Client: My target is an HTH LytTR-type domain-containing protein from Runella, and my binder is a nanobody.

Target sequence: MNTFPSPPSTLSILRNKIRVPLSSIVRLEADKNYTYIILNDGRRLMTSRNLGSYQTELPESFVRVNKGCFLNLYYLNRRQGRQLLLSDGSVIPLARRKIKLLKSLSSSFV

Starting nanobody: QVQLQESGGGLVQPGGSLRLSCAASGTGSSLFPAGWYRQAPGKERELVASINGGGRTTYAESVEGRFTISRDNVKNTLYLQMNSLKPEDTAMYYCRDDFLDSWGQGTQVTVSS

The predicted pose of the binder on its target:
């Protein structure tokens, strides 16, 4: 019987030289041609890949909330209008077109 | 639009227990993230317990160790188990869907000997 492994719990960067626990990632942010991975301890890891290239490597808890940001919903404390308030104290804008998406995901998230 | 209905309040003696429930109905509510808040007469409404998007719970210092917040995803219901109740826990308790910024109507908890 072939069993396949569970989805990875880490994000690999720098050609697999660095593995970052997905649970430690608050969000990914675009900055021009770079992507910053923002960790729950405040560190920022820079990569040379564009933000969209991460879409297929991120689990469903990461949502593209605006043009420049994938947010890990595990760190979402509250929404006030189009502002998302995170557990690290950050405030991230939510694109209006993404409100329906977040509402639908919130019903399925544990 | 979402509707939140609290229940489970009442009169209880010091040292007793109550379990509050908050049922969510309507489009789009998951009680995620969500919390319980309370307001005693003459005081500001304060956070009692919350559960964020990752299931991480936070408690007010005055209730930590005595209260437990939980969520039943099947019933779409948020709970607050309140143990070792004290007279200072007397308040109107409100459920809030912290994503939708929606409040319930509240349920009264009175702790009196």
């Amino acid at each position: 019987m072939n069993t396949f492994p569970s989805p990875p719990s880490t994000l690999s960067i720098l050609r697999n030289k660095i593995r970052v626990p997905l649970s430690s990632i608050v969000r990914l942010e675009a900055d021009k041609n770079y992507t910053y991975i923002i960790l729950n301890d405040g560190r920022r890891l820079m990569t040379s890949r564009n933000l969209g290239s991460y879409q297929t490597e991120l689990p469903e808890s990461f949502v593209r909330v605006n043009k420049g940001c994938f947010l890990n919903l595990y760190y979402l404390n509250r929404r006030q209008g189009r502002q998302l308030l995170l557990s690290d104290g950050s405030v991230i804008p939510l694109a209006r077109r993404k409100i329906k998406l977040l509402k639908s995901l919130s019903s399925s998230f544990v | 639009q979402v509707q939140l209905q609290e229940s489970g309040g009442g009169l209880v003696q010091p040292g007793g227990s109550l379990r509050l429930s908050c049922a969510a109905s309507g489009t789009g509510s998951s009680l995620f993230p969500a919390g319980w808040y309370r307001q005693a007469p003459g005081k500001e409404r304060e956070l009692v317990a919350s559960i964020n998007g990752g299931g991480r719970t936070t408690y007010a210092e005055s209730v930590e160790g005595r209260f437990t917040i939980s969520r039943d995803n099947v019933k779409n219901t948020l709970y607050l188990q309140m143990n070792s109740l004290k007279p200072e826990d007397t308040a109107m308790y409100y459920c809030r869907d912290d994503f939708l910024d929606s409040w319930g109507q509240g349920t009264q908890v009175t702790v009196s000997s």

How does the nanobody sit on the target?

Consultant: All the structures and binding effects here come from computation, not experiment. Numbering is sequential along each chain and follows no antibody scheme.

In CDR1, S30 hydrogen-bonds to the backbone of target S106, F32 rests against target F109, and P33 touches target L76 and N77. In CDR2, N52 hydrogen-bonds to target N77, while the backbones of G53 and G54 pair with those of target L76 and Y74, respectively. In CDR3, R96 lies near the similarly charged target R78. Binder D98 touches that arginine and pairs with the backbone of target R79. Binder F99 sits among target L76, R79, L102 and K103, and binder L100 also meets that lysine.

Client: What does G53E do in the nanobody's CDR2?

Consultant: G53E weakens predicted binding. The glycine makes a backbone hydrogen bond with target L76, whereas the variant cannot be placed reliably on the target. A charged side chain may be hard to fit where two backbones come so close. The starting nanobody remains the working design.

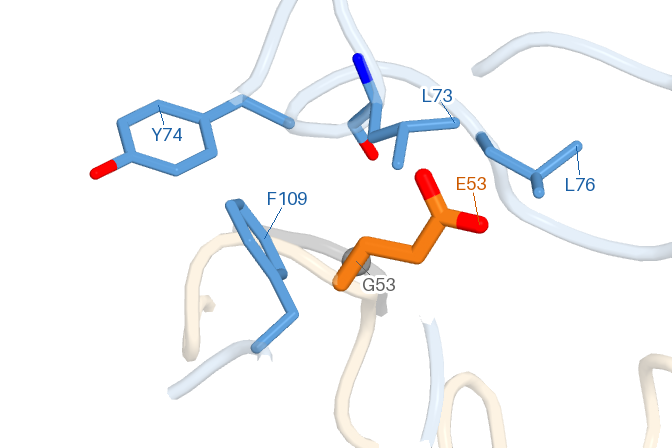
G53E overlaid on the earlier pose, with the old residue gray, the new side chain orange, and target L73, Y74, L76 and F109 blue. Here and below, any dashes link polar atoms that lie close in one sampled model; the discussion ignores those that don't recur across predictions.

Client: And F99S in CDR3?

Consultant: F99S is a poorer predicted binder. Serine removes the ring that lies against target L76, R79, L102 and K103, and no dependable binding arrangement emerges. A small polar group probably cannot replace that nonpolar surface.

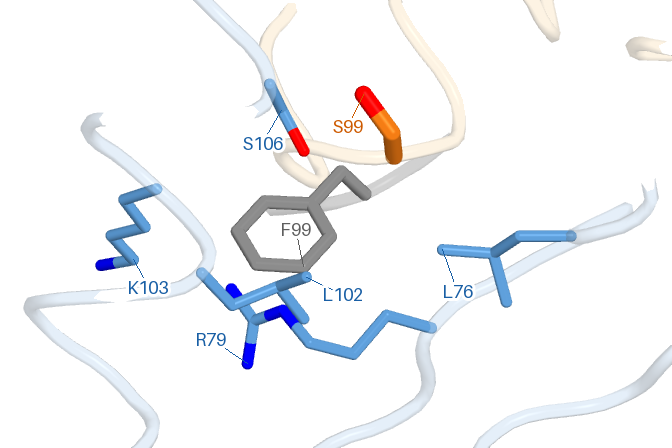
F99S with target L76, R79, L102, K103 and S106.

Client: What about P33A+D98E?

Consultant: P33A+D98E comes out far ahead in the prediction and becomes the working design. Binder A33 keeps proline's contact with target L76 but gives up target N77. Binder E98, one carbon longer than aspartate, still lies against target R78, and its side chain now takes over the hydrogen bond to the backbone of target R79.

The whole nanobody shifts as well. Its F32 moves from target F109 to S61 and L73, its G53 switches backbone partner from target L76 to Y74, and its S30 loses the bond to target S106. This reseating may explain the gain, but neither mutation can be credited alone.

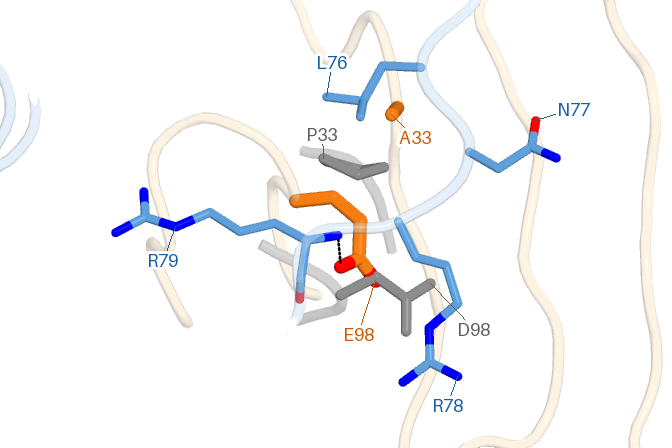
P33A+D98E with target L76, N77, R78 and R79.

Client: How does G53T+E98W compare with that design?

Consultant: With G53T+E98W, the modelled interaction gets much weaker. The variant has no trustworthy pose to compare with glycine's bond to target Y74 or glutamate's contacts with target R78 and R79. Crowding in CDR2 or replacing an acid with a bulky ring beside two arginines could be responsible.

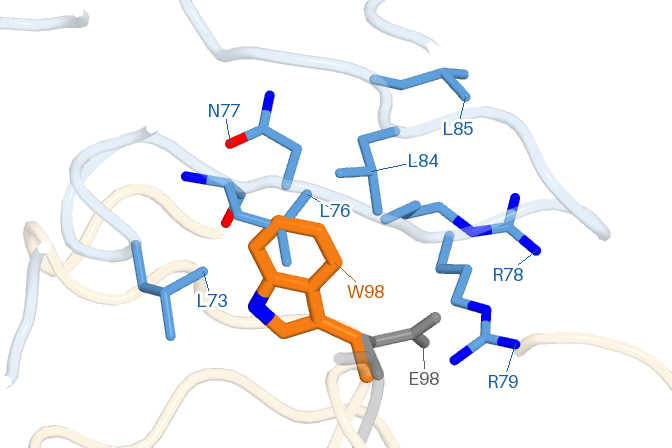
E98W overlaid on the earlier pose, near target L76, N77, R78, R79 and L84.

Client: What does F99S do now that P33A+D98E is in place?

Consultant: Here F99S is predicted to destabilize the complex greatly. In the working design, the ring nestles among target V63, V65, L73, L76, L84 and L102, a thoroughly hydrophobic patch. The serine variant's placement is uncertain, but it would presumably leave that patch uncovered.

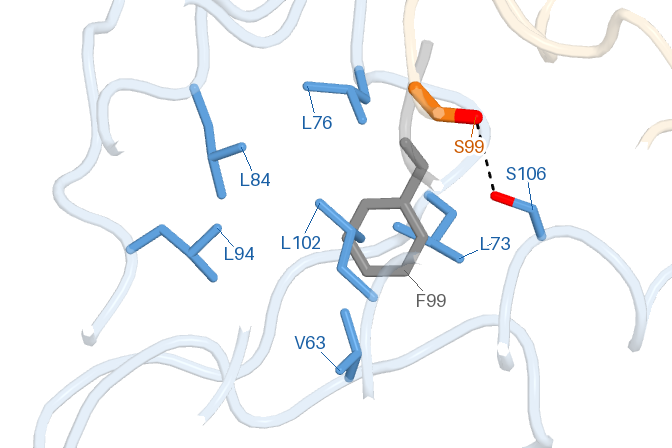
F99S among target V63, L73, L76, L84, L94 and L102.

Client: How does N52L+G54E fare?

Consultant: N52L+G54E falls far behind in the prediction. The original residues hydrogen-bond to target N77 and Y74, respectively, and the variant settles into no clear pose. Leucine's side chain cannot hydrogen-bond and glutamate adds a negative charge, but their effects cannot be separated.

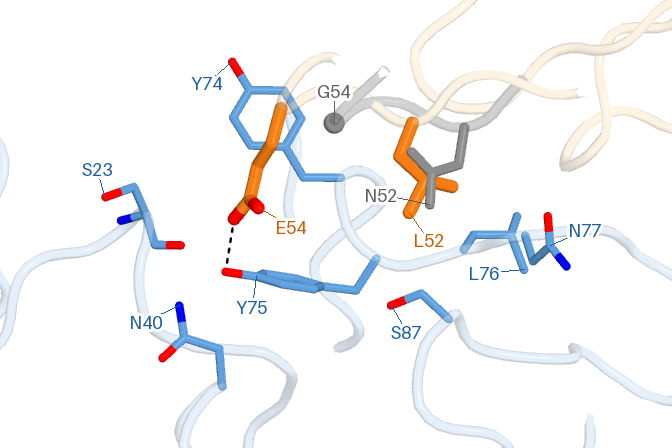
N52L+G54E with target Y74, Y75, L76, N77 and S87.

Client: What about G53Y alone?

Consultant: Predicted binding is much weaker with G53Y. Glycine brings the loop's backbone against that of target Y74, while tyrosine leaves the nanobody without a reliable position. This suggests that the loop benefits from glycine's small size, or from the unusual backbone angles it allows.

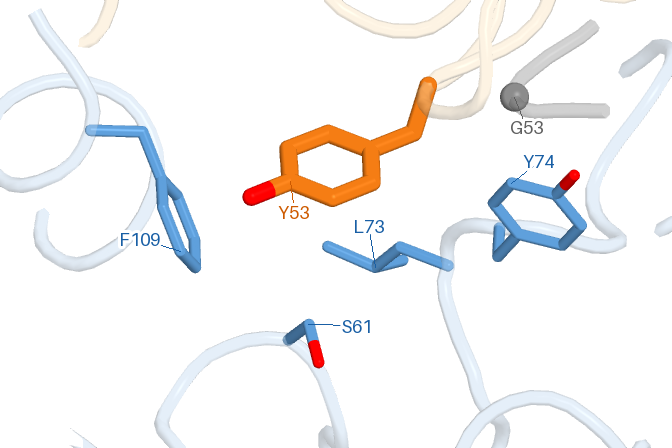
G53Y with target S61, L73, Y74 and F109.

Client: And D101W in CDR3?

Consultant: D101W is a much poorer predicted binder. Aspartate only grazes target R79, whereas tryptophan hydrogen-bonds to that residue's backbone and lies along target R79, Q80 and G81. Binder Q1 also gains a hydrogen bond to target S107. These contacts do not explain the loss, which is a warning against judging a variant by added contacts.

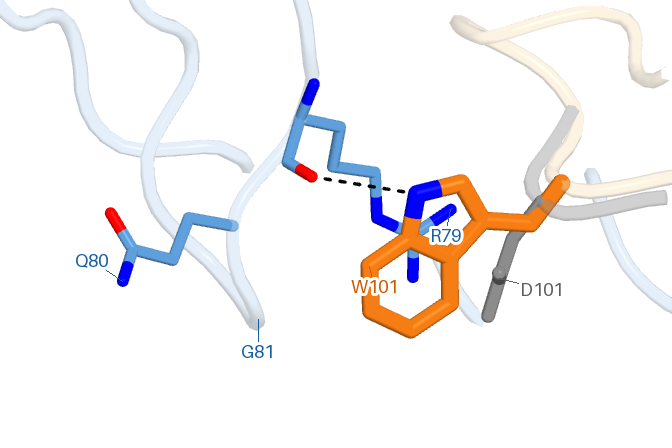
D101W beside target R79, Q80 and G81.

Client: What happens with F32I+G53I?

Consultant: F32I+G53I comes out behind in the prediction. The nanobody shifts, and its residue 32 leaves target S61 and L73 for S106. Binder I53 touches target Y74 and F109, but binder positions 53 and 54 both lose their backbone bonds to target Y74. Elsewhere, binder A33 trades target L76 for N77, binder F99 loses target V63, and binder S30 regains its bond to target S106. The new contacts apparently do not repay the lost ones, though either mutation could be the cause.

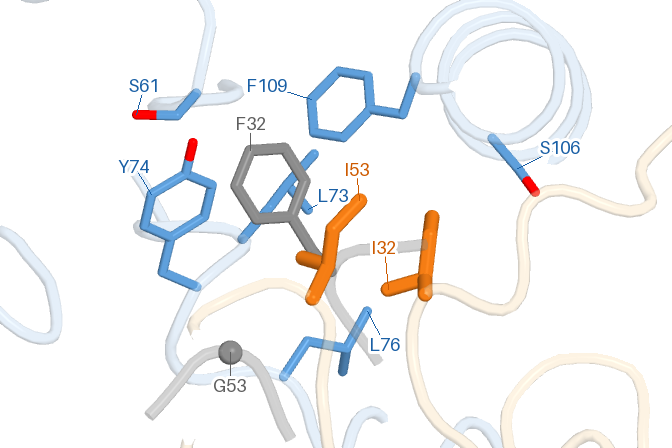
F32I+G53I with target S61, L73, Y74, S106 and F109.

Client: And F32V+G53Y at the same positions?

Consultant: F32V+G53Y makes the modelled interaction far weaker. No convincing arrangement replaces the phenylalanine's contacts with target S61 and L73 or the glycine's bond to target Y74. G53Y alone is already very costly, so this says little about valine.

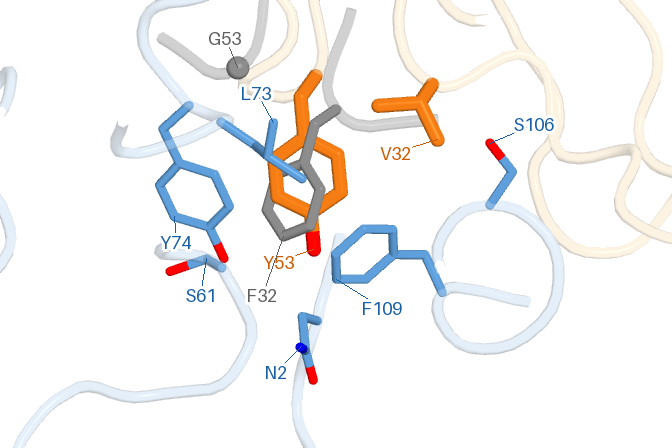
F32V+G53Y near target S61, L73, Y74, S106 and F109.

Client: What does R96Q do?

Consultant: R96Q is predicted to destabilize the complex. Binder R96 sits near the positive charge of target R78, but in the working design it also hydrogen-bonds to the backbone of target R79. The shorter, neutral glutamine makes no lasting contact with the target. Losing the bond seems to outweigh any relief from repulsion.

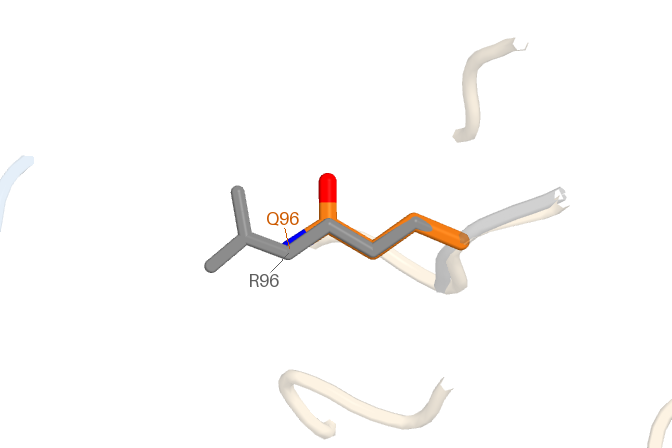
R96Q with the old binder overlaid on the new pose and no target residue close enough to draw.

Client: How about N52F+R96P?

Consultant: Predicted binding is far weaker for N52F+R96P. The side chains that hydrogen-bond to target N77 and R79 are both replaced, and the variant's position is unresolved. Proline might also distort the base of CDR3, but the pair does not reveal each mutation's share.

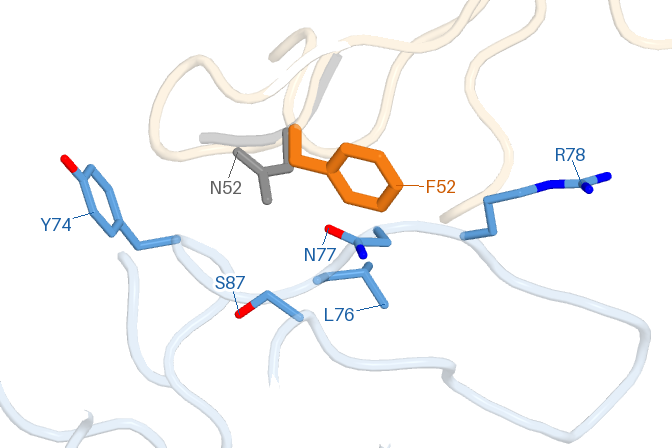
N52F overlaid on the earlier pose, with target Y74, L76, N77, R78 and S87.

Client: And N52Y by itself?

Consultant: N52Y leaves predicted binding about the same. Tyrosine leans against target N77 instead of hydrogen-bonding to it, and the nanobody shifts. Binder S30 and F32 pick up target S107 and F109, respectively, and binder R56 bonds to the backbone of target Y74. Meanwhile, binder F32 loses target S61, binder A33 loses target L76, and binder G53 loses its backbone bond. The exchanges appear to cancel, and the working design keeps asparagine.

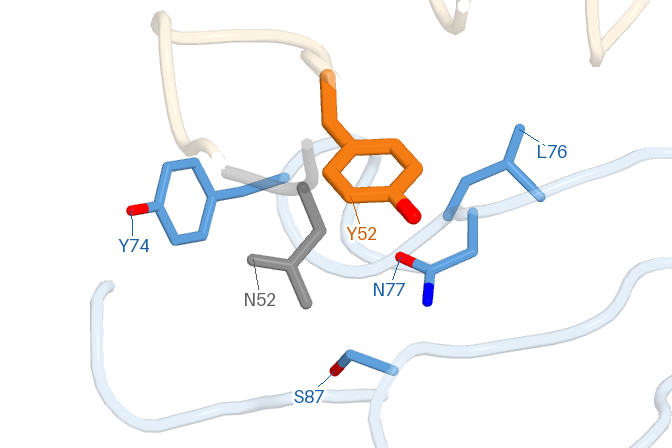
N52Y with target Y74, L76, N77 and S87.

Client: What about N52H?

Consultant: N52H comes out far behind in the prediction. Histidine keeps a hydrogen bond to target N77, rests against it, and adds a bond to the backbone of target L76. As the pose shifts, binder N73 meets target V110 and binder E98 pairs its backbone with target R79. Binder F32, A33 and G53 lose the same contacts as with tyrosine, so the contacts leave histidine's much poorer result unexplained.

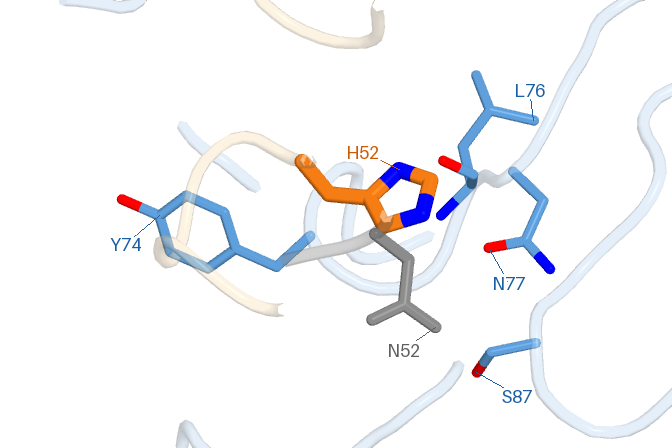
N52H with target Y74, L76, N77 and S87.

Client: How does G54R fare?

Consultant: G54R is a better predicted binder and joins P33A+D98E in the working design. The backbone bond to target Y74 survives, while the new side chain lies against target Y74 and Y75 and hydrogen-bonds to the latter. Arginine's long chain and flat, charged tip suit tyrosine rings, which plausibly explains the gain.

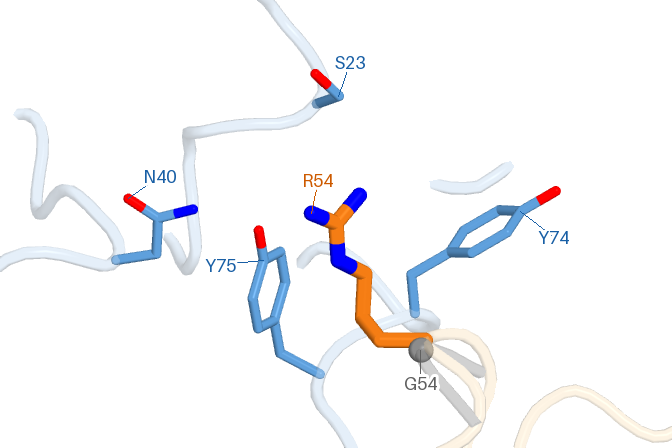
G54R with target S23, N40, Y74 and Y75.

Client: What does A33Y do on that background?

Consultant: The modelled interaction gets much weaker with A33Y. Alanine's methyl group sits against target L76, while the tyrosine variant cannot be positioned with any certainty. There is probably too little room for a ring there.

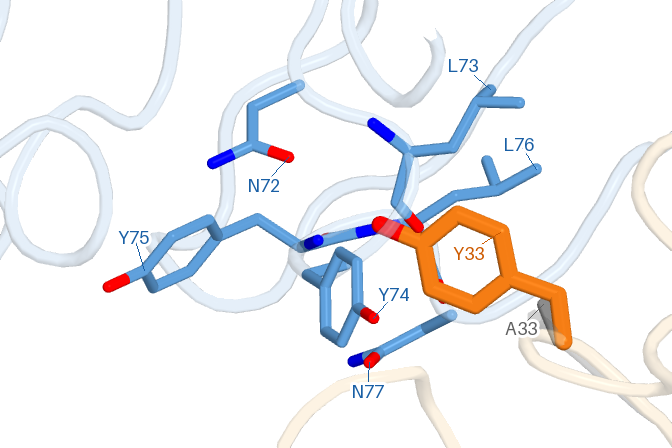
A33Y overlaid on the earlier pose, beside target N72 through N77.

Client: And F32L in CDR1?

Consultant: F32L is predicted to stabilize the complex, and it is carried forward. In the working design, phenylalanine touches target S61, L73 and Y74. Leucine keeps the latter two and releases the serine, while binder D101 settles against target R79. A somewhat smaller hydrophobic side chain may simply fit this surface more comfortably.

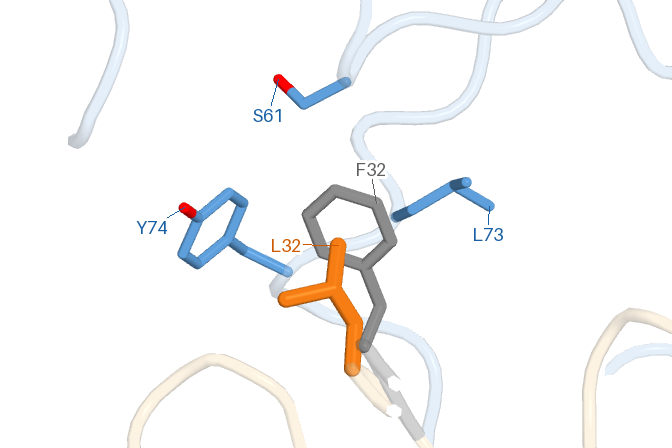
F32L with target S61, L73 and Y74.

Client: What happens with N52D?

Consultant: N52D gives weaker predicted binding. Asparagine touches and hydrogen-bonds to target N77, whereas aspartate bonds to target S87 instead. Although similar in size, aspartate is charged and lacks the amide's hydrogen-bond donor, which may make it a poorer partner here.

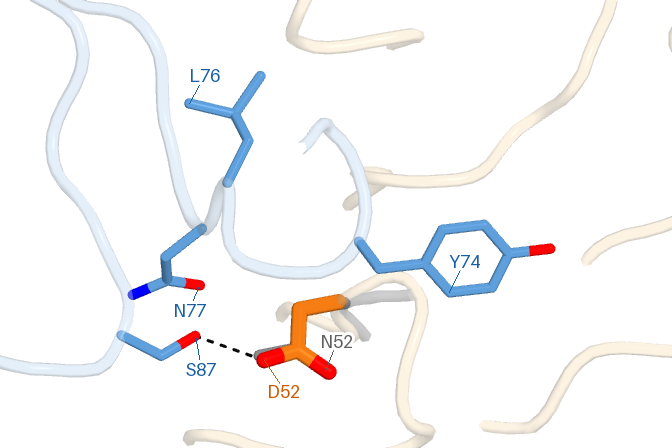
N52D with target Y74, L76, N77 and S87.

Client: What about S102T in CDR3?

Consultant: S102T comes out roughly level in the prediction. Serine's hydrogen bond to the backbone of target S107 gives way to a contact between threonine and target S106. That looks like an even trade, and the working design keeps serine.

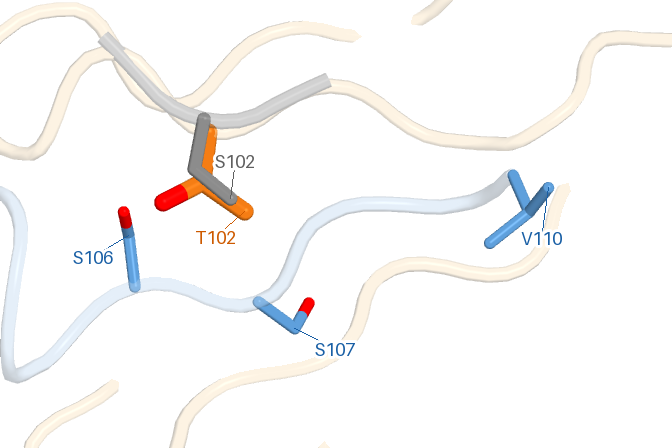
S102T with target S106, S107 and V110.

Client: Which design is best overall?

Consultant: The nanobody carrying F32L+P33A+G54R+D98E, which is a far better predicted binder than the starting one.

Its sequence: QVQLQESGGGLVQPGGSLRLSCAASGTGSSLLAAGWYRQAPGKERELVASINGRGRTTYAESVEGRFTISRDNVKNTLYLQMNSLKPEDTAMYYCRDEFLDSWGQGTQVTVSS

Its interface is modelled with confidence and extends into the framework. Binder Y37 and L47 meet target R78, binder V2 pairs with the backbones of target L105 and S107, binder W103 bonds to target S107, and binder Q105 touches target F109.

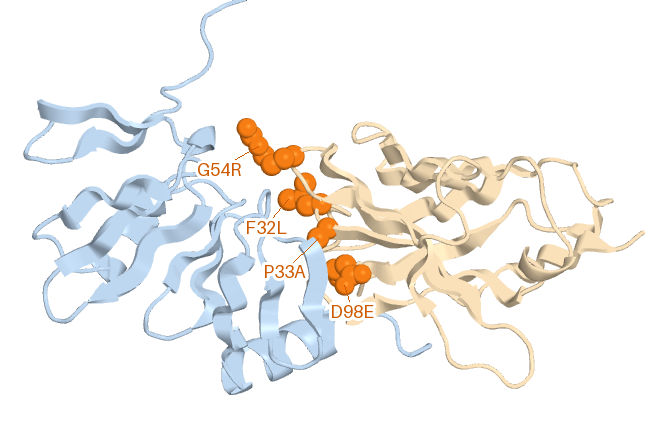
The final complex, with the target pale blue, the binder pale orange, and side chains that differ from the start as orange spheres.

Client: So what does this target want from a binder?

Consultant: The predictions favor a large hydrophobic anchor, binder F99, in the patch formed by target V63, V65, L73, L76, L84 and L102. Beside it, they favor long polar side chains, binder R96 and E98, that reach the backbone of target R79. In CDR1 they favor leucine at 32 against target L73 and Y74, and a small residue at 33 against target L76, although the gain from binder A33 and E98 is known only as a pair.

In CDR2, they favor backbone pairing with target Y74, with glycine at 53 and an arginine at 54 that also engages target Y75. Asparagine at binder position 52 suits target N77, and tyrosine does about as well.

They argue against serine at binder position 99, added side chains at 53, tyrosine at 33, histidine or aspartate at 52, glutamine at 96 and tryptophan at 101. Neither adding contacts nor removing a like charge is enough in itself to strengthen predicted binding.